Interviewer: What is the target, and where does the binder sit?

Designer: It is a CBS domain-containing protein from Chloroflexota, possibly just one domain. The site is mostly helical, a hydrophobic patch bordered by charged and polar residues.

Interviewer: The target sequence is MIARDIMTRTVYTIRPEASAQEAARLLDQKRISGAPVVDGDGRLIGMVTEADIISKVNREGLRVADIMSHELIVVSEETPLEEIAALLSERKIKRVPVVENGRLVGIVSRADIVHAVAAGHLIVRSW

The starting 73-residue minibinder is SPYRPIPAELMTDEEIIQFIREATEIDLFVEGGRIFAAVFRPSDEPGVPDRIVLDLSEMSDEVAEELARQAAQ

Computed backbone of the complex, before any changes:
Amino acid sequence: MIARDIMTRTVYTIRPEASAQEAARLLDQKRISGAPVVDGDGRLIGMVTEADIISKVNREGLRVADIMSHELIVVSEETPLEEIAALLSERKIKRVPVVENGRLVGIVSRADIVHAVAAGHLIVRSW
Amino acid sequence: SPYRPIPAELMTDEEIIQFIREATEIDLFVEGGRIFAAVFRPSDEPGVPDRIVLDLSEMSDEVAEELARQAAQ
């Protein structure tokens, strides 16, 4: 299995000019701990997490661009599941964007990996 | 004594599910080409385990569903 097989395609994203407060509301409303930051062309430019907001927001007026991680930890659509799981563990991240030609095409979370492995197991057992 | 995981094979599915529901941390790792979950639950009580390890490819459907739900958070 590869990222394309297991990724979530409906990705909640945030613009860099959004306020930290708007980002916090989106993460809370969608019950996610982080989201990709994309520009007007859909290009991935960063990641913002609840941890970033909690640790860096000490006043009003901060934007996502001021608090987001600029280190782009990404995978391709062709990245094997096992490599994705190792990457999440080694880098201490809960999810990773899937990127094609600089553009966000999906996201892989730990839950996506659990579902993929369990679904394969269920298919075998249902025969 | 040191943190010592109880092998999940010594627990019922119901016990494993309850452990997952109480978990504060889940970490996926790869060993020998297989994917595992280390599940952490805080405990202040001596002799009560605060960690289990689950093989993602050998868990029941009910355990897998609960693990995925907690991992999504």

How do they meet?

Designer: All structures and binding effects here are computed predictions, not experimental findings. The binder's strands meet target Leu81, Ala85, Ser89 and Arg110, while a loop and its second helix gather around target Val114.

Interviewer: What does Ala64Val do in that binder helix?

Designer: Ala64 only grazes target Val114 and Ala118. The change is expected to hurt, and the binder cannot be placed reliably. Valine's beta-branched side chain may suit the helix poorly.

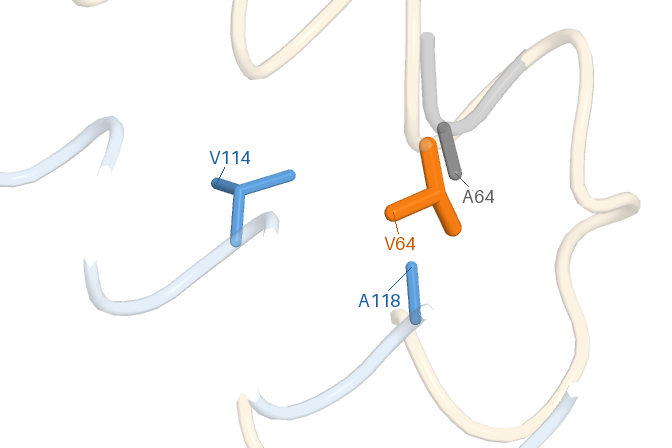
Ala64Val overlaid on the parent pose, with the old side chain gray, the new orange, and target Val114 and Ala118 blue. Throughout, dashed lines are the polar contacts of just the one model drawn; a bond that most other predictions lack is treated as absent in the text.

Interviewer: And Leu56Met, Ala64Leu and Ala68Tyr together?

Designer: Besides Ala64's light contacts, loop residue Leu56 rests against target Val114 and Val117, and helical Ala68 against Val114 and His115. Predicted binding is weaker, with no dependable arrangement. Tyrosine may crowd the interface, but its effect isn't isolated.

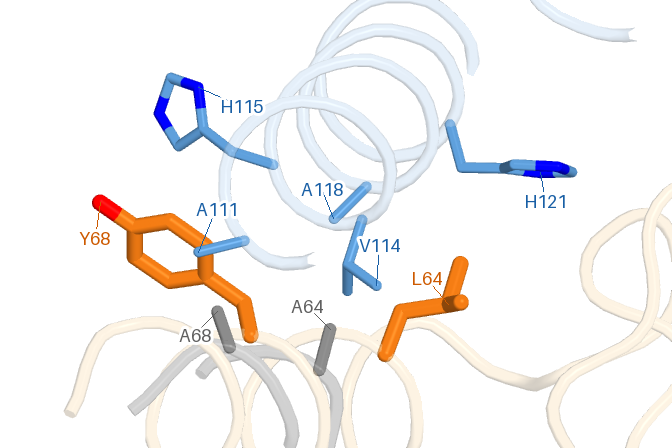
Ala68Tyr and Ala64Leu near target Val114, His115 and Ala118.

Interviewer: What about Leu67Ala?

Designer: Leu67, in the second helix, contacts target Val114. Predicted affinity is lower, and the pose becomes uncertain. Alanine is probably too short to cover that valine.

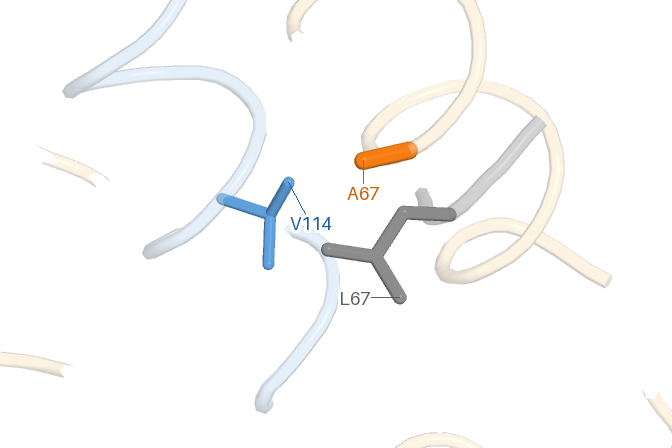
Leu67Ala beside target Val114.

Interviewer: How about Leu28Tyr, Gly33Arg and Ala68Met?

Designer: First-strand Leu28 lies against target Arg110 and Ile113, with a backbone hydrogen bond to Ser89. Loop residue Gly33 has no steady partner, and Ala68 meets target Val114 and His115. The combination is predicted to be damaging, so the start remains the parent sequence. No clear pose emerges, perhaps because the larger side chains don't fit.

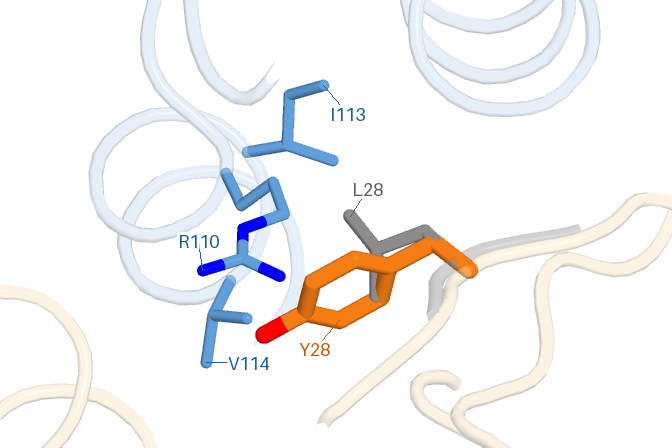
Leu28Tyr overlaid on the parent pose near target Arg110, Ile113 and Val114.

Interviewer: What happens with Ile20Leu?

Designer: Ile20, in the first helix, has no lasting target contact. The change is expected to help and enters the parent sequence. Leucine has none either, and binder Ala71 loses target Ala111, so the contacts don't explain the gain.

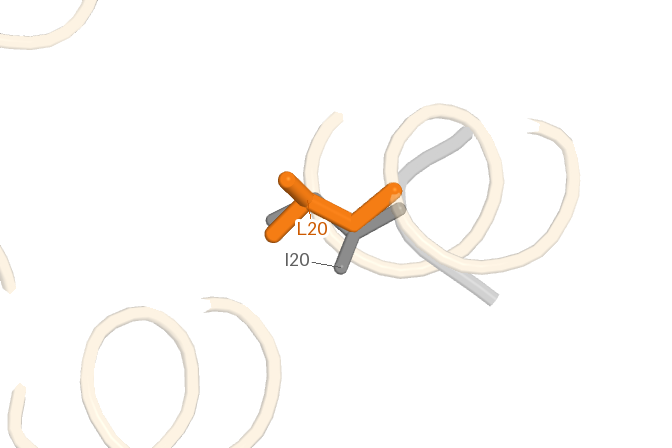
Ile20Leu, with no target residue nearby.

Interviewer: And Asp61Pro, early in the second helix?

Designer: Asp61 meets target Leu122 and Arg125 in the starting design, but neither steadily in the current parent. Predicted affinity is higher, and the change is kept. Proline settles against Leu122 and may also steady the helix's beginning.

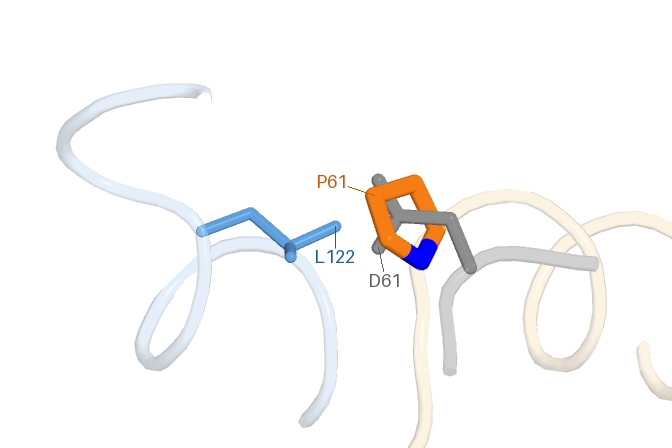
Asp61Pro beside target Leu122.

Interviewer: What does Val39Ala do?

Designer: Val39, on the second strand, has no regular target partner. Predicted binding is about the same, so the parent sequence stands. Alanine also stays off the target, though binder Ala68 picks up target Ala111.

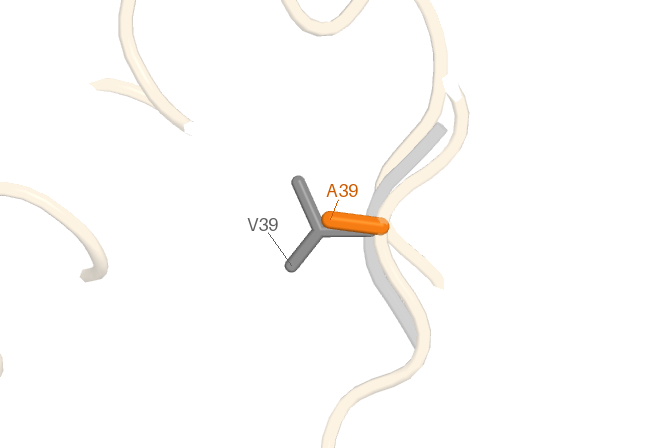
Val39Ala, with no target residue nearby.

Interviewer: And Leu10Glu?

Designer: Loop residue Leu10 lies outside the interface. The change is predicted to be tolerated, but isn't kept. Glutamate finds no partner, and binder Ala68 again gains target Ala111.

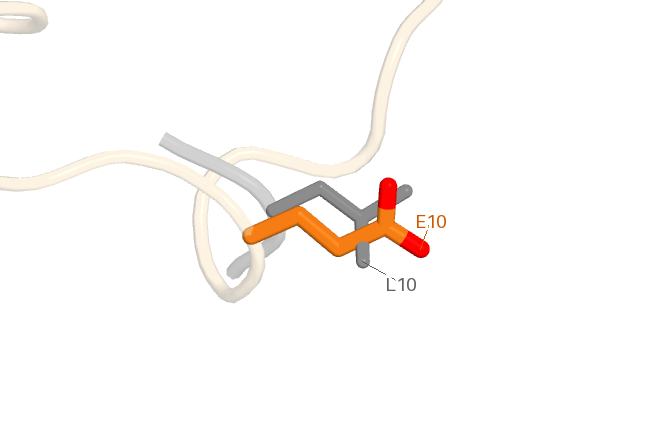
Leu10Glu, with no target residue in range.

Interviewer: What does Leu67Ala do in this parent sequence?

Designer: Leu67 still leans on target Val114. Predicted binding is far weaker, without a reliable pose. Two losses from this single change suggest that leucine's hydrophobic bulk matters here.

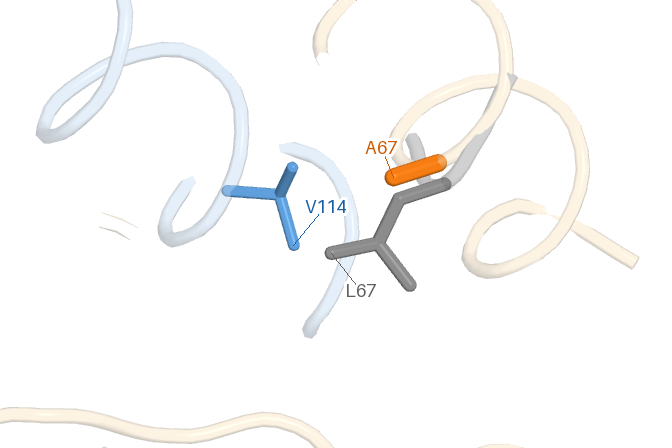
Leu67Ala beside target Val114.

Interviewer: How about Val30Ile, Leu56Tyr and Glu58Gln?

Designer: First-strand Val30 touches target Glu82, Leu56 covers target Val114 and Val117, and loop residue Glu58 has no steady contact. These changes are expected to hurt greatly. The binder's placement is unresolved; tyrosine may be too bulky, though the other changes could contribute.

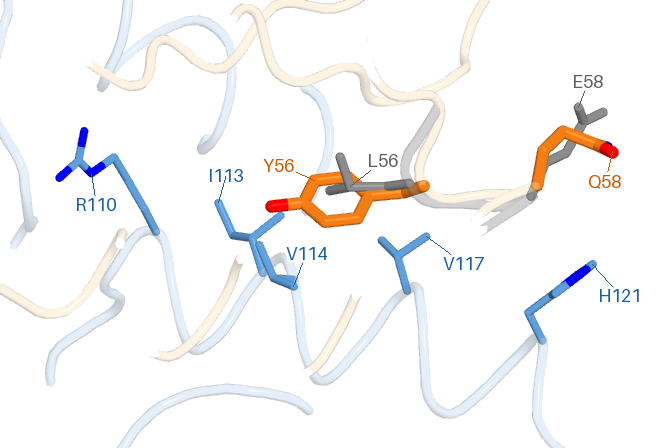
Leu56Tyr and Glu58Gln overlaid on the parent pose near target Val114, Val117 and His121.

Interviewer: And Ile26Glu, Leu56Asp and Glu62Met?

Designer: First-strand Ile26 has a backbone hydrogen bond with target Arg110, Leu56 covers the two valines, and helical Glu62 lacks a steady partner. Predicted affinity is much lower, with no trustworthy pose. Burying aspartate's charge against valines is a plausible cost, but it isn't tested alone.

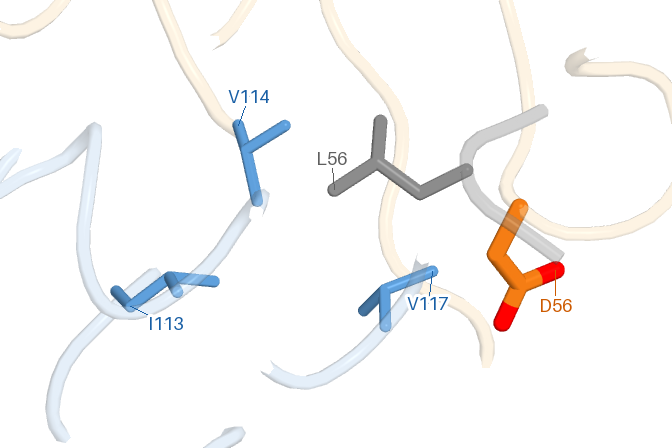
Leu56Asp near target Ile113, Val114 and Val117.

Interviewer: What about Glu62Asp alone?

Designer: Glu62 holds no target residue steadily. Predicted affinity is essentially unchanged, and the parent sequence stays. Aspartate keeps the charge and likewise lacks a partner, while binder Ala68 gains target Ala111.

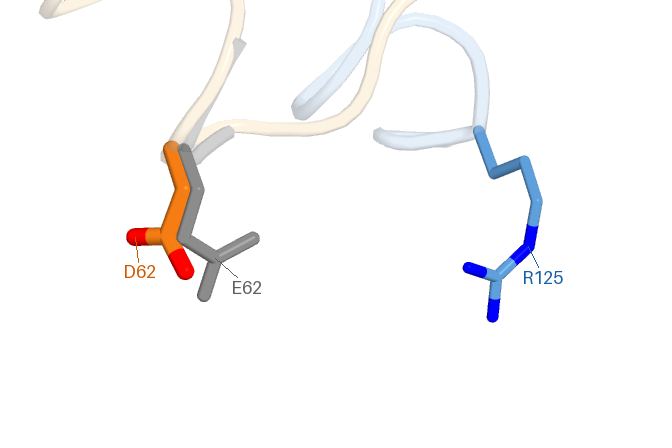
Glu62Asp near target Arg125.

Interviewer: What comes of Thr24Asn, Gln70Arg and Ala71Leu?

Designer: Strand residue Thr24 and helical Gln70 have no stable contacts, while Ala71 meets target Arg110 through packing and a backbone hydrogen bond. The set is predicted to be advantageous, and this design becomes the parent sequence.

Leu71 keeps the packing without that bond. Binder Gln73 gains backbone hydrogen bonds with target Ser33 and Arg95, and binder Val30 reaches target Ala85. Binder Asp27, Leu28 and Ile35 lose target Ser89, Ile113 and Glu82, respectively. Anchoring the tail may outweigh those losses, but no single change can take credit.

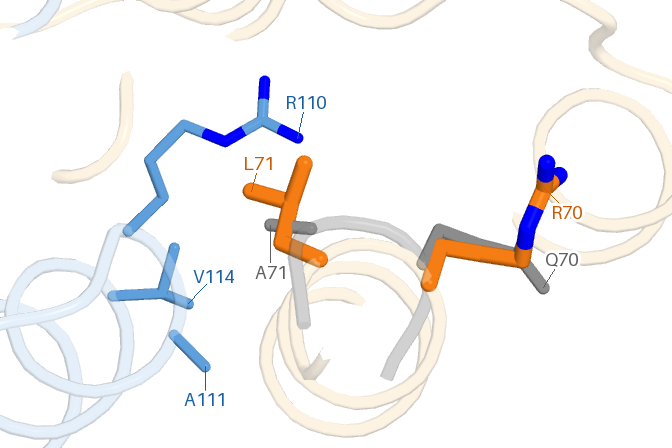
Ala71Leu and Gln70Arg near target Arg110, Ala111 and Val114.

Interviewer: And Val39Ala on this background?

Designer: Val39 still sits off the interface. The change is predicted to be neutral and isn't adopted. Alanine makes no steady contact, although binder Gln73 adds a backbone-to-backbone hydrogen bond with target Ser33.

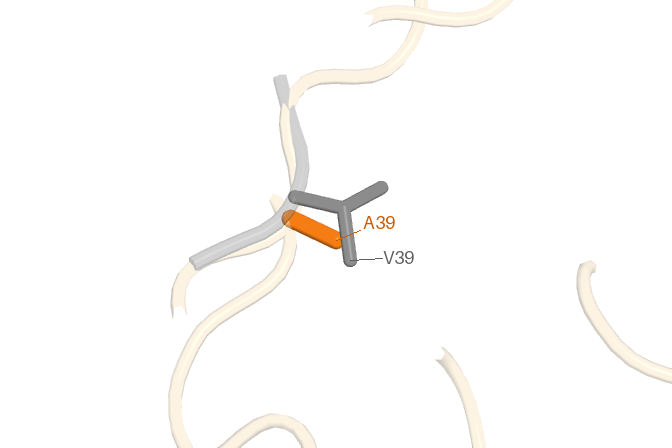
Val39Ala, with no target residue in range.

Interviewer: What if Pro5Glu and Ala38Glu accompany Val39Ala?

Designer: Neither loop residue Pro5 nor the two strand residues contact the target steadily. Predicted binding is stronger, and all three changes join the parent sequence. The new residues also lack partners, but binder Asp27 gains a salt bridge with target Arg110, Leu28 regains target Ile113, and Pro61 loses target Leu122. The benefit seems indirect and, since Val39Ala alone is neutral, probably involves at least one glutamate.

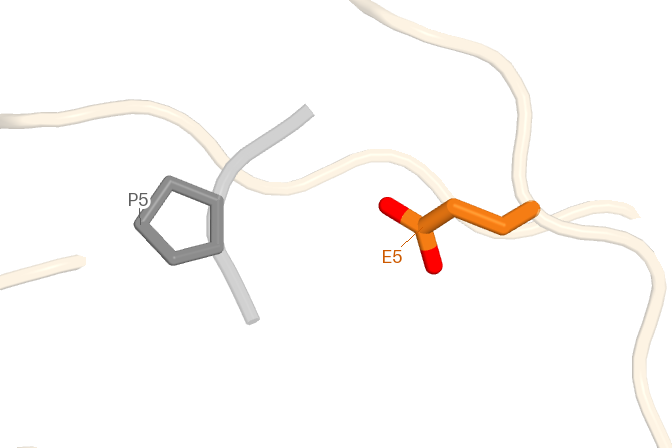
Pro5Glu, with the old binder overlaid on the new pose and no target residue nearby.

Interviewer: What does Ala64Leu do by itself?

Designer: Ala64 just brushes target Val114 and Ala118. Leucine is predicted to be tolerated, without a gain, so alanine stays. Leu64 packs against both, and target Val114 gains binder Leu28 but loses binder Leu56, perhaps an even trade. Size alone therefore seems not to explain valine's earlier cost; shape or the different parent may matter.

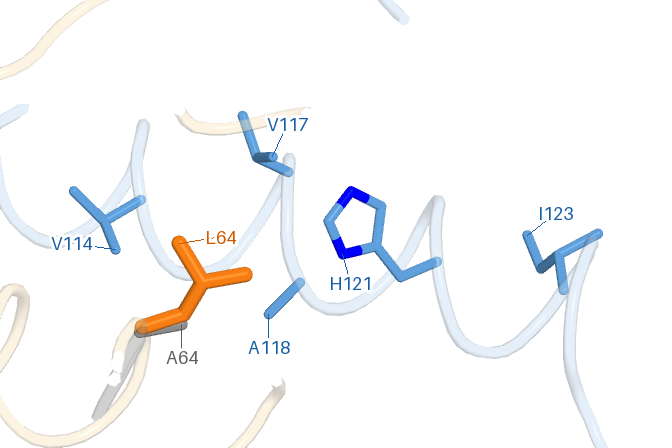
Ala64Leu near target Val114, Val117 and Ala118.

Interviewer: And Asp27Met, Leu56Ile and Ser57Ala?

Designer: Asp27 pairs with target Arg110, Leu56 covers target Val114 and Val117, and loop residue Ser57 skims Val117. This combination is predicted to be severely damaging and is dropped. Met27 hardly reaches Arg110, Ile56 retains both valines, and Ala57 grazes target Val117 and His121. The lost salt bridge is a likely cause, though not an isolated one.

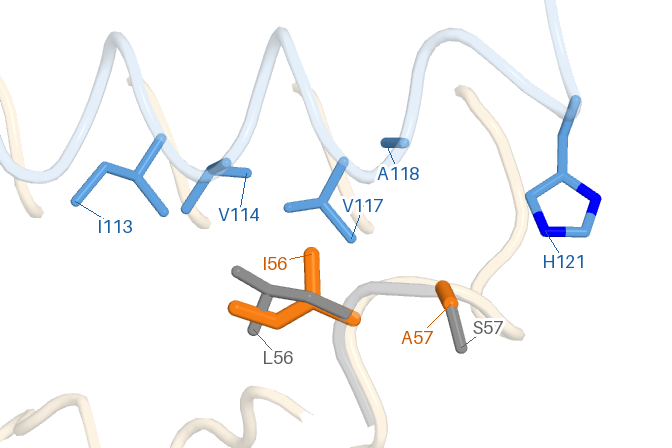
Leu56Ile and Ser57Ala near target Val114, Val117 and His121.

Interviewer: Which design is best overall?

Designer: The one carrying Pro5Glu, Ile20Leu, Thr24Asn, Ala38Glu, Val39Ala, Asp61Pro, Gln70Arg and Ala71Leu. Its predicted binding is far stronger than the starting design's, and its interface is modelled with confidence.

Its sequence is SPYREIPAELMTDEEIIQFLREANEIDLFVEGGRIFAEAFRPSDEPGVPDRIVLDLSEMSPEVAEELARRLAQ

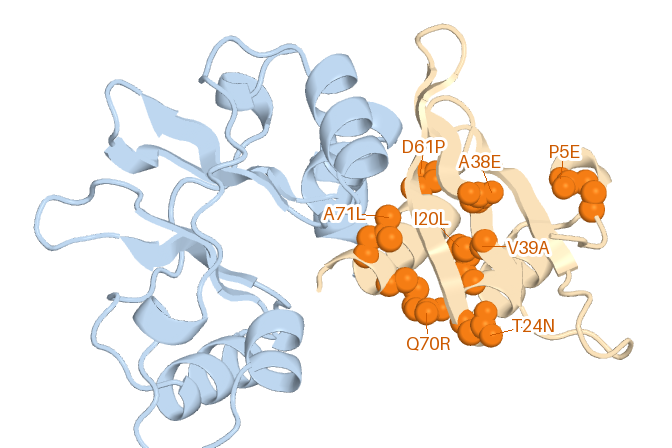
The final complex, with the target pale blue, the binder pale orange and side chains that differ from the start as orange spheres.

Interviewer: So what does this target want from a binder?

Designer: The predictions favor aliphatic side chains around target Val114, supplied by binder Leu56, Leu67 and the small Ala68, with Met59 against target Ala118. On the strands, Leu28 covers target Arg110 and Ile113, while Val30 and Ile35 cover the area around target Ala85.

They also favor polar anchors. Target Arg110 takes a salt bridge from acidic Asp27 and a backbone hydrogen bond with Ile26, alongside packing from Leu71. Further backbone hydrogen bonds join binder Leu28 to target Ser89, and binder Gln73 to target Ser33 and Arg95. Changes outside the interface can help too.

The clearest things to avoid in the binder are shortening Leu67 and, at least in the starting design, valine at 64. Replacing Leu56, enlarging Leu28 or Ala68, and removing Asp27's charge also look unfavorable, though that evidence comes only from combined changes.